Refining a helical minibinder against VirC1

A phenylalanine stands out in the binding site on VirC1, a protein from Rhodobacterales, sharing a mostly helical surface with leucines and many acidic side chains. We follow an 81-residue minibinder as it is mutated against this site. Structures and outcomes alike are computed, with each effect taken from a comparison of modelled interfaces and none measured in the laboratory.

Target sequence: MNLITFASLKGGAGKTTSLMAACGSLVSRGTRVGLFEADDNQPLHAWREYAQGKGTWNDACEIANAMDLAAFEQAYEHFETSGYDIALADTQGGGSEFNATIIASSDLIVIPSALTRLDLDSTLDTYAVVDEILEQTETPDIPVAILITQMPSRRLTSAQSFCLDIIEQLPSFDCTLPYRSAFADIKSLGMLHIYREALSQIPSKRIAATHITTAIADADRLADTLLEALEAQDAHP

Starting binder: MSLSDVASFERHPDGTATIRFRLDGLEREIRTDNIREARKALLEFLKLYVFETDASDEDKRKAAKQMFALLREFEEWLKER

The two are predicted to dock like this:
């Protein structure tokens, strides 16, 4: 089983949104996906509850309690022995020993970053913390890459272009996740591939369905990028 | 600015190097044989330069590129030593 961890020291970088978009794409193509719930507010369980109520949840995705180290280890063993191909986790706050364990157990670490000066500041700090954890846990071969999120659909401002130029000096994916209302609202929509199909059955909602189709294409590209990064690691560790 | 003015590294016989970043009154120095420690020092220095100085965005871009170019040279040296 491969574990992909989304790491950020600051909220608003698109960490949970990117995780949910990737999850929905992976399950839509027949992948069994395990999610580690490590947040006391339980945003992943809440996501599933809303999606189940709307009929937009794919049961190929399972959420496991991972609120502490013992729960994480139990959930990891459960997913690995139950035939899950991919697991996804996020980090909760910076510098915890628990976050260090999730990071050290990962096969790929994704650092989401938007293109503001505050996002740049947080991204540089996050990368440094991840580097420190990988050194301290003696797992230096785990790949780390930045994912640009909330990418504008129009020409970048000079401030955005500056942030991008700095970020590109670090390992970063060629893929970006654009700003879209579907991603901003994903917690209340459920899995976008199912939501799009539900909308397409309603004649008055066909235009809305085309906007979801566009977001699905971005989520699919993200999932492809993550799978390619895992394959590259396996070929030449 | 020039590469020797922003960043440099001095190799030592014990297999470590001293890495120096110096720009606009800011300095950072580390002796290491570890790419992750060197990158952490670079990121700390770069953050100070980018957010706490009045340098132009063009100068900040150039400095970042030069510091990361030095880091790549250090990584190559670690692989060959």
């Amino acid at each position: 089983m491969n574990l992909i961890t989304f790491a950020s020291l600051k909220g608003g970088a698109g960490k949970t949104t990117s995780l949910m978009a990737a999850c929905g794409s992976l399950v839509s193509r027949g992948t069994r996906v395990g999610l580690f719930e490590a947040d006391d507010n339980q945003p992943l369980h809440a996501w599933r509850e809303y999606a189940q109520g709307k009929g937009t949840w794919n049961d190929a995705c399972e959420i496991a309690n991972a609120m502490d180290l013992a729960a994480f280890e139990q959930a990891y063993e459960h997913f690995e022995t139950s035939g899950y191909d991919i697991a996804l986790a996020d980090t909760q706050g910076g510098g915890s020993e628990f976050n260090a364990t999730i990071i050290a157990s990962s096969d790929l670490i994704v650092i989401p970053s938007a293109l503001t000066r505050l996002d740049l500041d947080s991204t540089l700090d996050t990368y440094a913390v991840v580097d420190e954890i990988l050194e301290q846990t003696e797992t230096p071969d785990i790949p780390v890459a930045i994912l640009i999120t909330q990418m504008p659909s129009r020409r970048l401002t000079s401030a955005q272009s500056f942030c991008l130029d700095i970020i590109e000096q670090l390992p970063s994916f060629d893929c970006t996740l654009p700003y879209r209302s579907a991603f901003a609202d994903i917690k209340s929509l459920g899995m976008l591939h199912i939501y799009r199909e539900a909308l397409s059955q309603i004649p008055s909602k066909r235009i809305a369905a085309t906007h979801i189709t566009t977001a699905i294409a971005d989520a699919d590209r993200l999932a492809d990028t993550l799978l390619e990064a895992l394959e590259a690691q396996d070929a030449h560790p | 600015m020039s590469l020797s003015d922003v960043a440099s590294f001095e190799r030592h016989p014990d297999g470590t190097a001293t890495i120096r970043f110096r720009l606009d009154g800011l300095e950072r120095e580390i002796r290491t044989d570890n790419i992750r420690e060197a990158r952490k020092a670079l990121l700390e220095f770069l953050k100070l330069y980018v957010f706490e100085t009045d340098a132009s965005d063009e100068d900040k871009r150039k400095a970042a590129k030069q510091m990361f170019a030095l880091l790549r040279e250090f990584e190559e040296w670690l692989k060959e030593r």

Residues numbered up to 81 belong to the binder, and those from 117 onward to the target. The binder's first helix runs from Arg36, near the target's Pro140, to Phe51, near Arg117. Its second helix faces the target's Phe162, Asp165 and Gln169. Each mutant is built on the current lead, initially the starting binder, and compared with it.

For the L43Y/D57E mutant, we'd expect binding to be weaker than the current lead's. In the first helix, Leu43 rests on the target's Tyr127, Ala128 and Leu170, and the larger tyrosine trades Tyr127 for Leu124. In the second, Glu57 loses the salt bridge that Asp57 makes with Arg117. The charge is conserved, but an extra methylene may put it out of position.

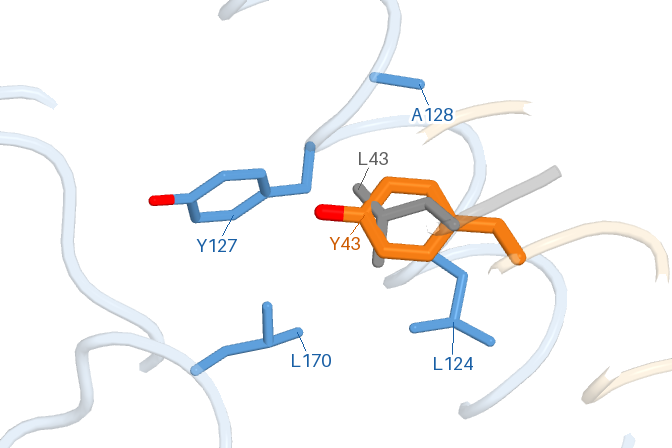
L43Y, with the old side chain in gray, the new one in orange, and target residues Leu124, Tyr127, Ala128 and Leu170 in blue. Dashes in these pictures mark polar contacts in a single prediction; the text counts only contacts that most of the models share.

Next to the current lead, the R39H/K47R mutant is predicted to bind about equally well. His39 still lies against the target's Tyr127 and replaces the salt bridge to Asp131 with a hydrogen bond. Arg47, like the lysine, pairs with both Asp121 and Asp125. Each position keeps its partners, which probably explains the tie, and the lead stays as it is.

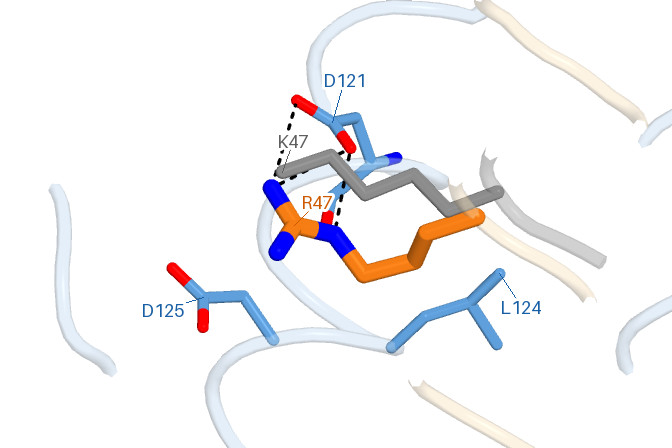
K47R beside target residues Asp121, Leu124 and Asp125.

With R36S/E37D/F68Y, the binder's modelled hold on the target loosens sharply. Arg36 packs against Asp131, Leu134 and Pro140 and forms a salt bridge with Asp131. Serine can hydrogen bond to that aspartate but no longer reaches the two nonpolar residues, a plausible cost. Asp37 makes no lasting contact, while Tyr68 keeps the phenylalanine's partners, Gln169 and Leu170.

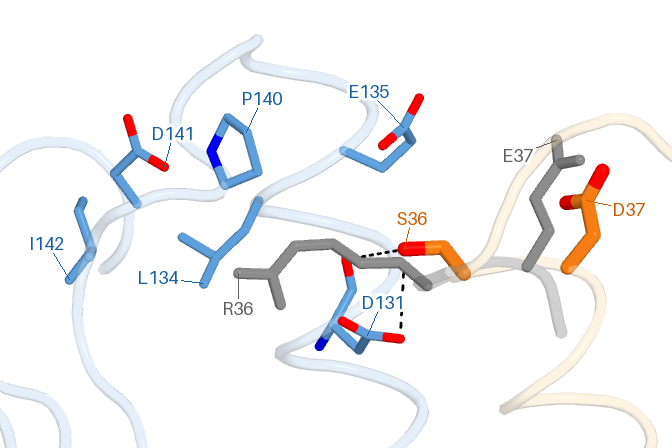
R36S and E37D with target residues Asp131, Leu134, Glu135 and Pro140.

Carrying R36N/D57I, the binder is predicted to bind far worse than the current lead. Asn36 hydrogen bonds to the target's Glu135, but it too leaves Leu134 and Pro140 uncovered. Ile57 sits against Ser158 and Phe162 and cannot pair with Arg117. Both ends of the interface lose a salt bridge, so either substitution could be responsible.

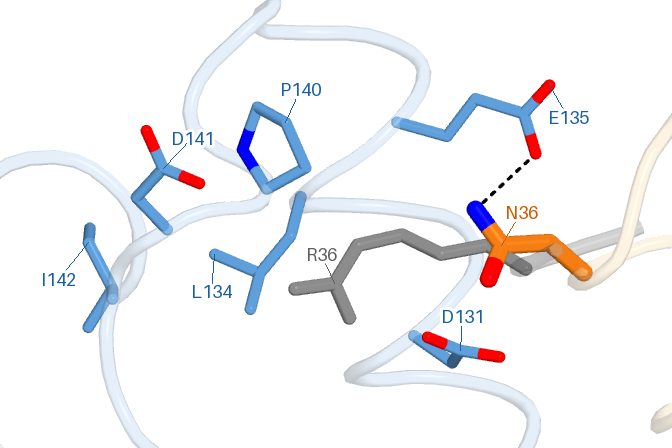
R36N with target residues Asp131, Leu134, Glu135 and Pro140.

For the K40A/K65R mutant, we'd expect binding on par with the current lead's. Alanine removes the salt bridge between the binder's Lys40 and Glu132, while position 65 only grazes Gln169 with either side chain. That bridge appears dispensable, perhaps because water competes well for both charges. Neither substitution is kept.

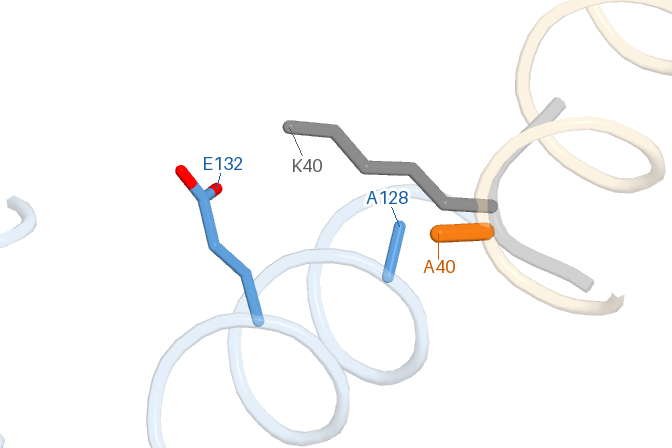
K40A near target residues Ala128 and Glu132.

Compared with the current lead, the V50N/F51N mutant binds far worse in the model. Val50 touches the target's Phe162, and Phe51 spreads across Arg117, Leu120 and Asp121. Both asparagines hydrogen bond to Asp121, and Asn50 also to Arg117, but the ring's packing disappears, as does the bridge from Lys47 to Asp121. Polar groups must shed water to pair up, so the new bonds probably repay little of the loss.

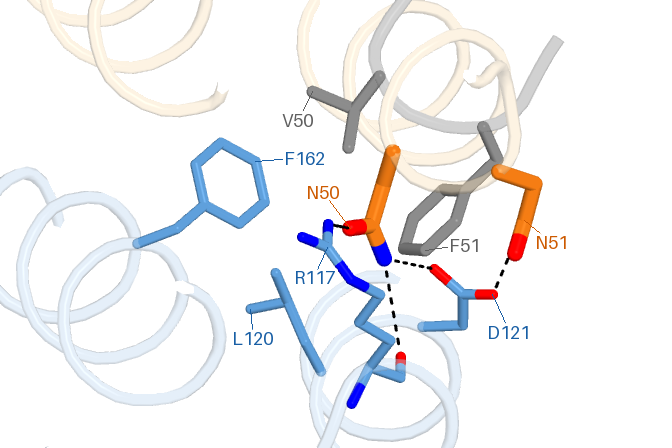
V50N and F51N with target residues Arg117, Leu120, Asp121 and Phe162.

With R39K/F68Y, the predicted grip on the target slackens greatly. Arg39 lies on Tyr127 while bridging to Asp131, and the shorter lysine, lacking the flat guanidinium group, only brushes them. Tyr68 again preserves the contacts with Gln169 and Leu170, although a hydroxyl beside a leucine may carry a cost of its own.

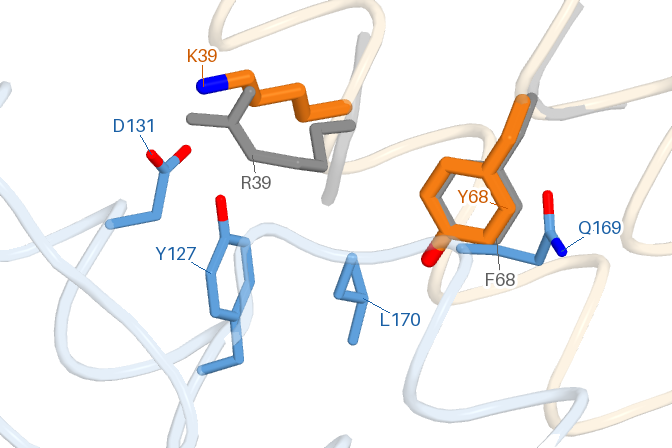
F68Y and R39K with target residues Tyr127, Asp131, Gln169 and Leu170.

Carrying I35P/R36L/E37R, the binder is expected to bind better than the current lead. Leu36 gives up the arginine's polar bonds but covers Asp131, Leu134, Glu135 and Pro140, suggesting that packing is what this spot needs. Arg37 turns a like-charge encounter with the target's Glu135 into a salt bridge. Pro35 makes no steady contact, though proline often suits the start of a helix. The individual shares are unknown, and all three substitutions pass into the new lead.

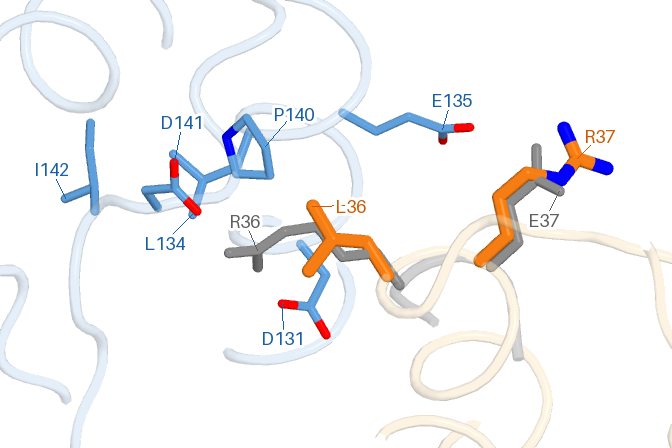
R36L and E37R with target residues Asp131, Leu134, Glu135 and Pro140.

For the R37V/R39K/D57F mutant, we'd expect much weaker binding than the current lead's. Val37 loses the bridge to Glu135, and Phe57 exchanges the bridge to Arg117 for packing around Phe162. Lys39 does hold both Tyr127 and Asp131 here, so the two lost charge pairs are likelier causes, along with Leu36 slipping off Leu134 and Pro140.

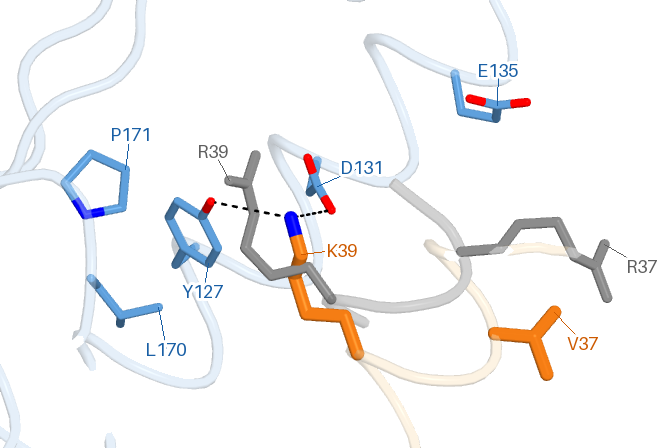
R39K and R37V with target residues Tyr127, Asp131 and Glu135.

Beside the current lead, the L36F/K60R/K65P mutant is predicted to bind much more weakly. Phe36 retains Asp131 and Glu135 but misses Leu134 and Pro140. Arg60, like the lysine, rests on Phe162 close to the similarly charged Arg117. Pro65 touches Gln169, but a proline within the second helix removes a backbone hydrogen bond and may distort it.

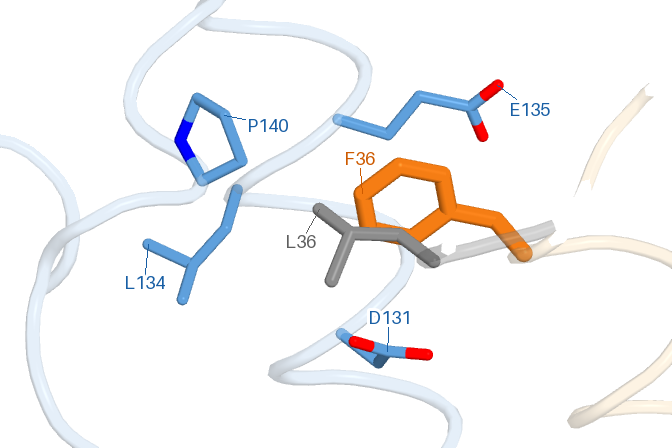
L36F with target residues Asp131, Leu134, Glu135 and Pro140.

With K40N/F51H, the computed hold on the target weakens greatly. Asn40 swaps the Glu132 bridge for a hydrogen bond to the backbone of Ala128. His51 bonds to Asp121 but abandons Arg117 and Leu120, and Lys47 again loses its bridge to Asp121. Since alanine was tolerated at position 40, the more polar ring at 51 is the stronger suspect.

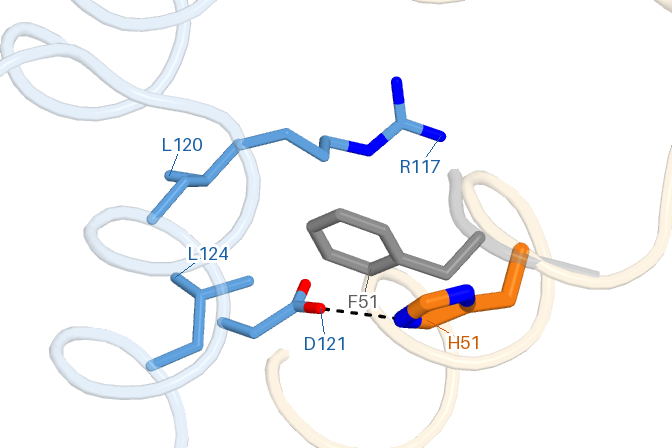
F51H with target residues Arg117, Leu120, Asp121 and Leu124.

Carrying L36F/K65R/F68Y, the binder is predicted to bind worse than the current lead. This time Phe36 keeps all of the leucine's partners, Arg65 settles against Gln169, and Tyr68 stays on Gln169 and Leu170. These contacts do not explain the decline, though nearby Leu43 loses touch with the target's Tyr127.

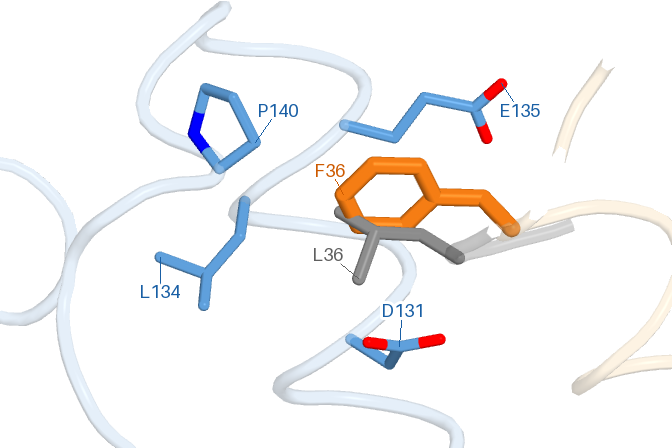
L36F against target residues Asp131, Leu134, Glu135 and Pro140.

For the R37K/R39N/L43F mutant, we'd expect binding to fall far below the current lead's. Lys37 maintains the Glu135 bridge, and Phe43 meets the same target residues as leucine. The clearest loss is at position 39, where the short, neutral asparagine leaves Tyr127 and scarcely reaches Asp131.

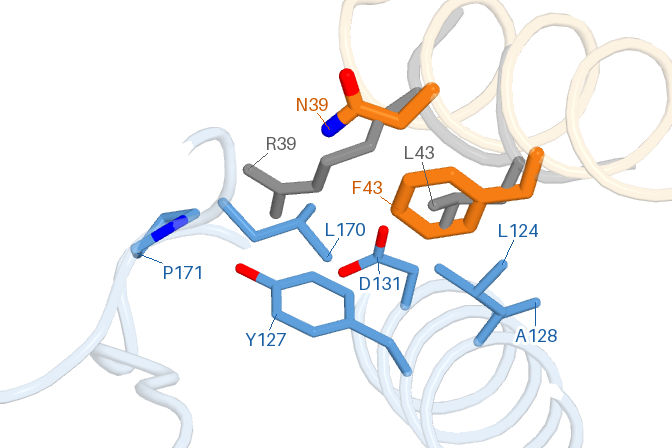
L43F and R39N with target residues Tyr127, Ala128, Asp131 and Leu170.

Next to the current lead, the N34W/A64S mutant binds worse in the model. In the loop before the first helix, Asn34 only skims Glu135, whereas tryptophan packs on Glu135 and Pro140. Leu36 loses Glu135, so the large ring may be competing with its neighbor. Ser64 adds a polar group near the target's Ile166 while making only faint contact.

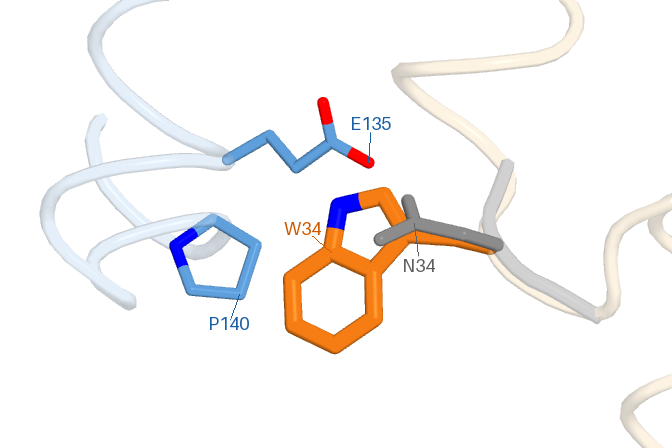
N34W with target residues Glu135 and Pro140.

With N34H/V50I, the binder's predicted hold on the target tightens. His34 packs against Glu135 without displacing Leu36. Ile50 keeps the valine's contact with Phe162 and, one carbon larger, also reaches Ile166, extending a hydrophobic contact. Either modest enlargement could supply the gain, and both are carried into the new lead.

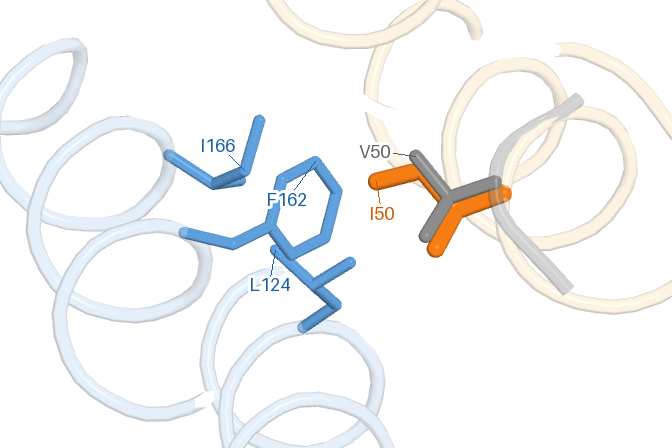
V50I with target residues Leu124, Phe162 and Ile166.

Carrying H34K/R39I/D57I, the binder is expected to bind far worse than the current lead. Lys34 hardly meets Glu135 despite its complementary charge. Ile39 stays on Tyr127 and Ile57 on Phe162, but their salt bridges to Asp131 and Arg117 are gone. Packing alone seems insufficient for at least one of these positions.

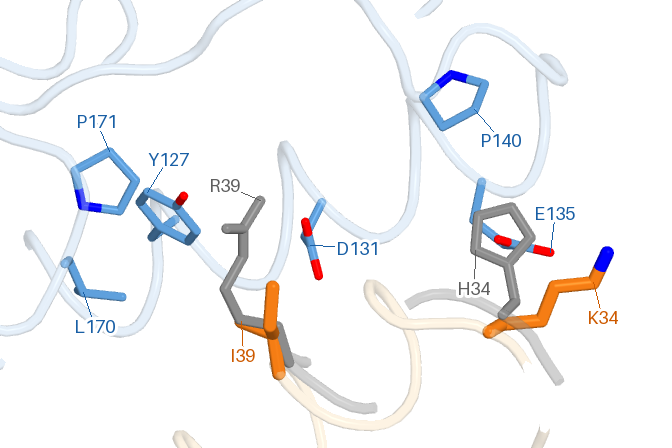
R39I and H34K with target residues Tyr127, Asp131, Glu135 and Pro140.

For the H34Y/R61M mutant, we'd expect much weaker binding than the current lead's. Arg61 lies on the target's Phe162 and pairs with Asp165. Methionine keeps the packing and adds Ile166, but leaves the aspartate without that partner. Tyr34 behaves like the earlier tryptophan, reaching Pro140 while Leu36 loses Glu135, so both substitutions may contribute.

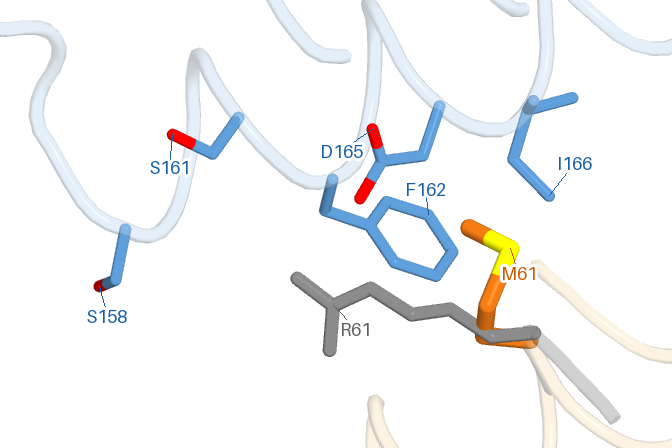
R61M with target residues Phe162, Asp165 and Ile166.

Relative to the current lead, the R39F/A64W mutant is predicted to bind far worse. Phe39 packs on Tyr127, Ala128 and Leu170 but forfeits the Asp131 bridge. Trp64 spreads over Phe162, Asp165, Ile166 and Gln169, where alanine made only glancing contact. Meanwhile Leu36 comes away from Leu134, Glu135 and Pro140, suggesting that the added bulk shifts how the binder sits.

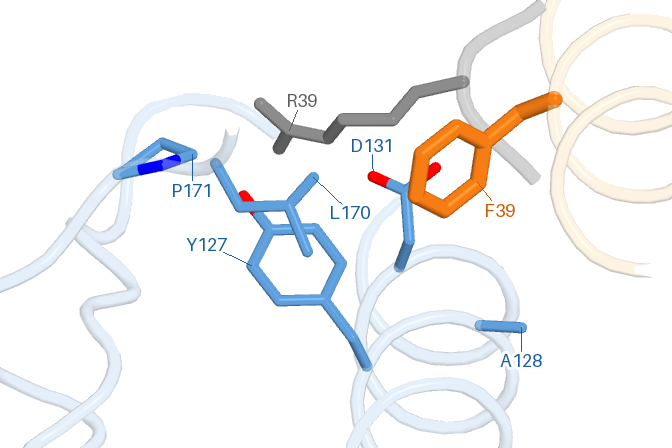
R39F with target residues Tyr127, Ala128, Asp131 and Leu170.

The best design overall is the lead produced by N34H/V50I, which carries N34H/I35P/R36L/E37R/V50I relative to the start. It is predicted to bind far better than the starting binder, and its interface is modelled with confidence.

Final binder: MSLSDVASFERHPDGTATIRFRLDGLEREIRTDHPLRARKALLEFLKLYIFETDASDEDKRKAAKQMFALLREFEEWLKER

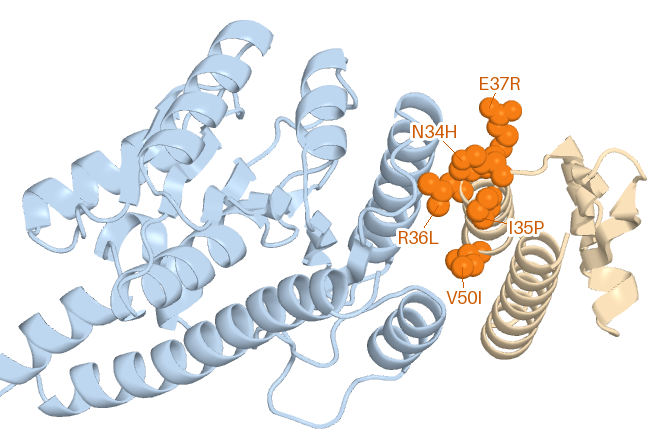
The whole final complex, with the target in pale blue, the binder in pale orange, and side chains that differ from the start as orange spheres.

On this target, the predictions favor moderately sized nonpolar side chains interspersed with well-placed charges, though every substitution was tested alongside others. The binder's packing comes from Leu36 over Leu134 and Pro140, Leu43 on Tyr127, Ala128 and Leu170, Ile50 on Phe162 and Ile166, Phe51 on Arg117 and Leu120, and Phe68 on Gln169 and Leu170. His34 adds a compact ring against Glu135.

The favored charges mirror the target's: Arg37 for Glu135, lysine or arginine at 47 for Asp121 and Asp125, Arg61 for Asp165, and Asp57 for Arg117. Position 39 appears to need both contact with Tyr127 and a polar bond to Asp131, which arginine provides and histidine can approximate. Lys40 seems less important.

The predictions argue against small polar residues at 36, polar replacements for Phe51, and giving up the charge pairs at 39, 57 or 61 for more packing. Proline within the second helix is also suspect, as are larger rings at 34, 36, 43, 64 and 68, which appear only in mutants with weaker predicted binding, even where they touch more of the target.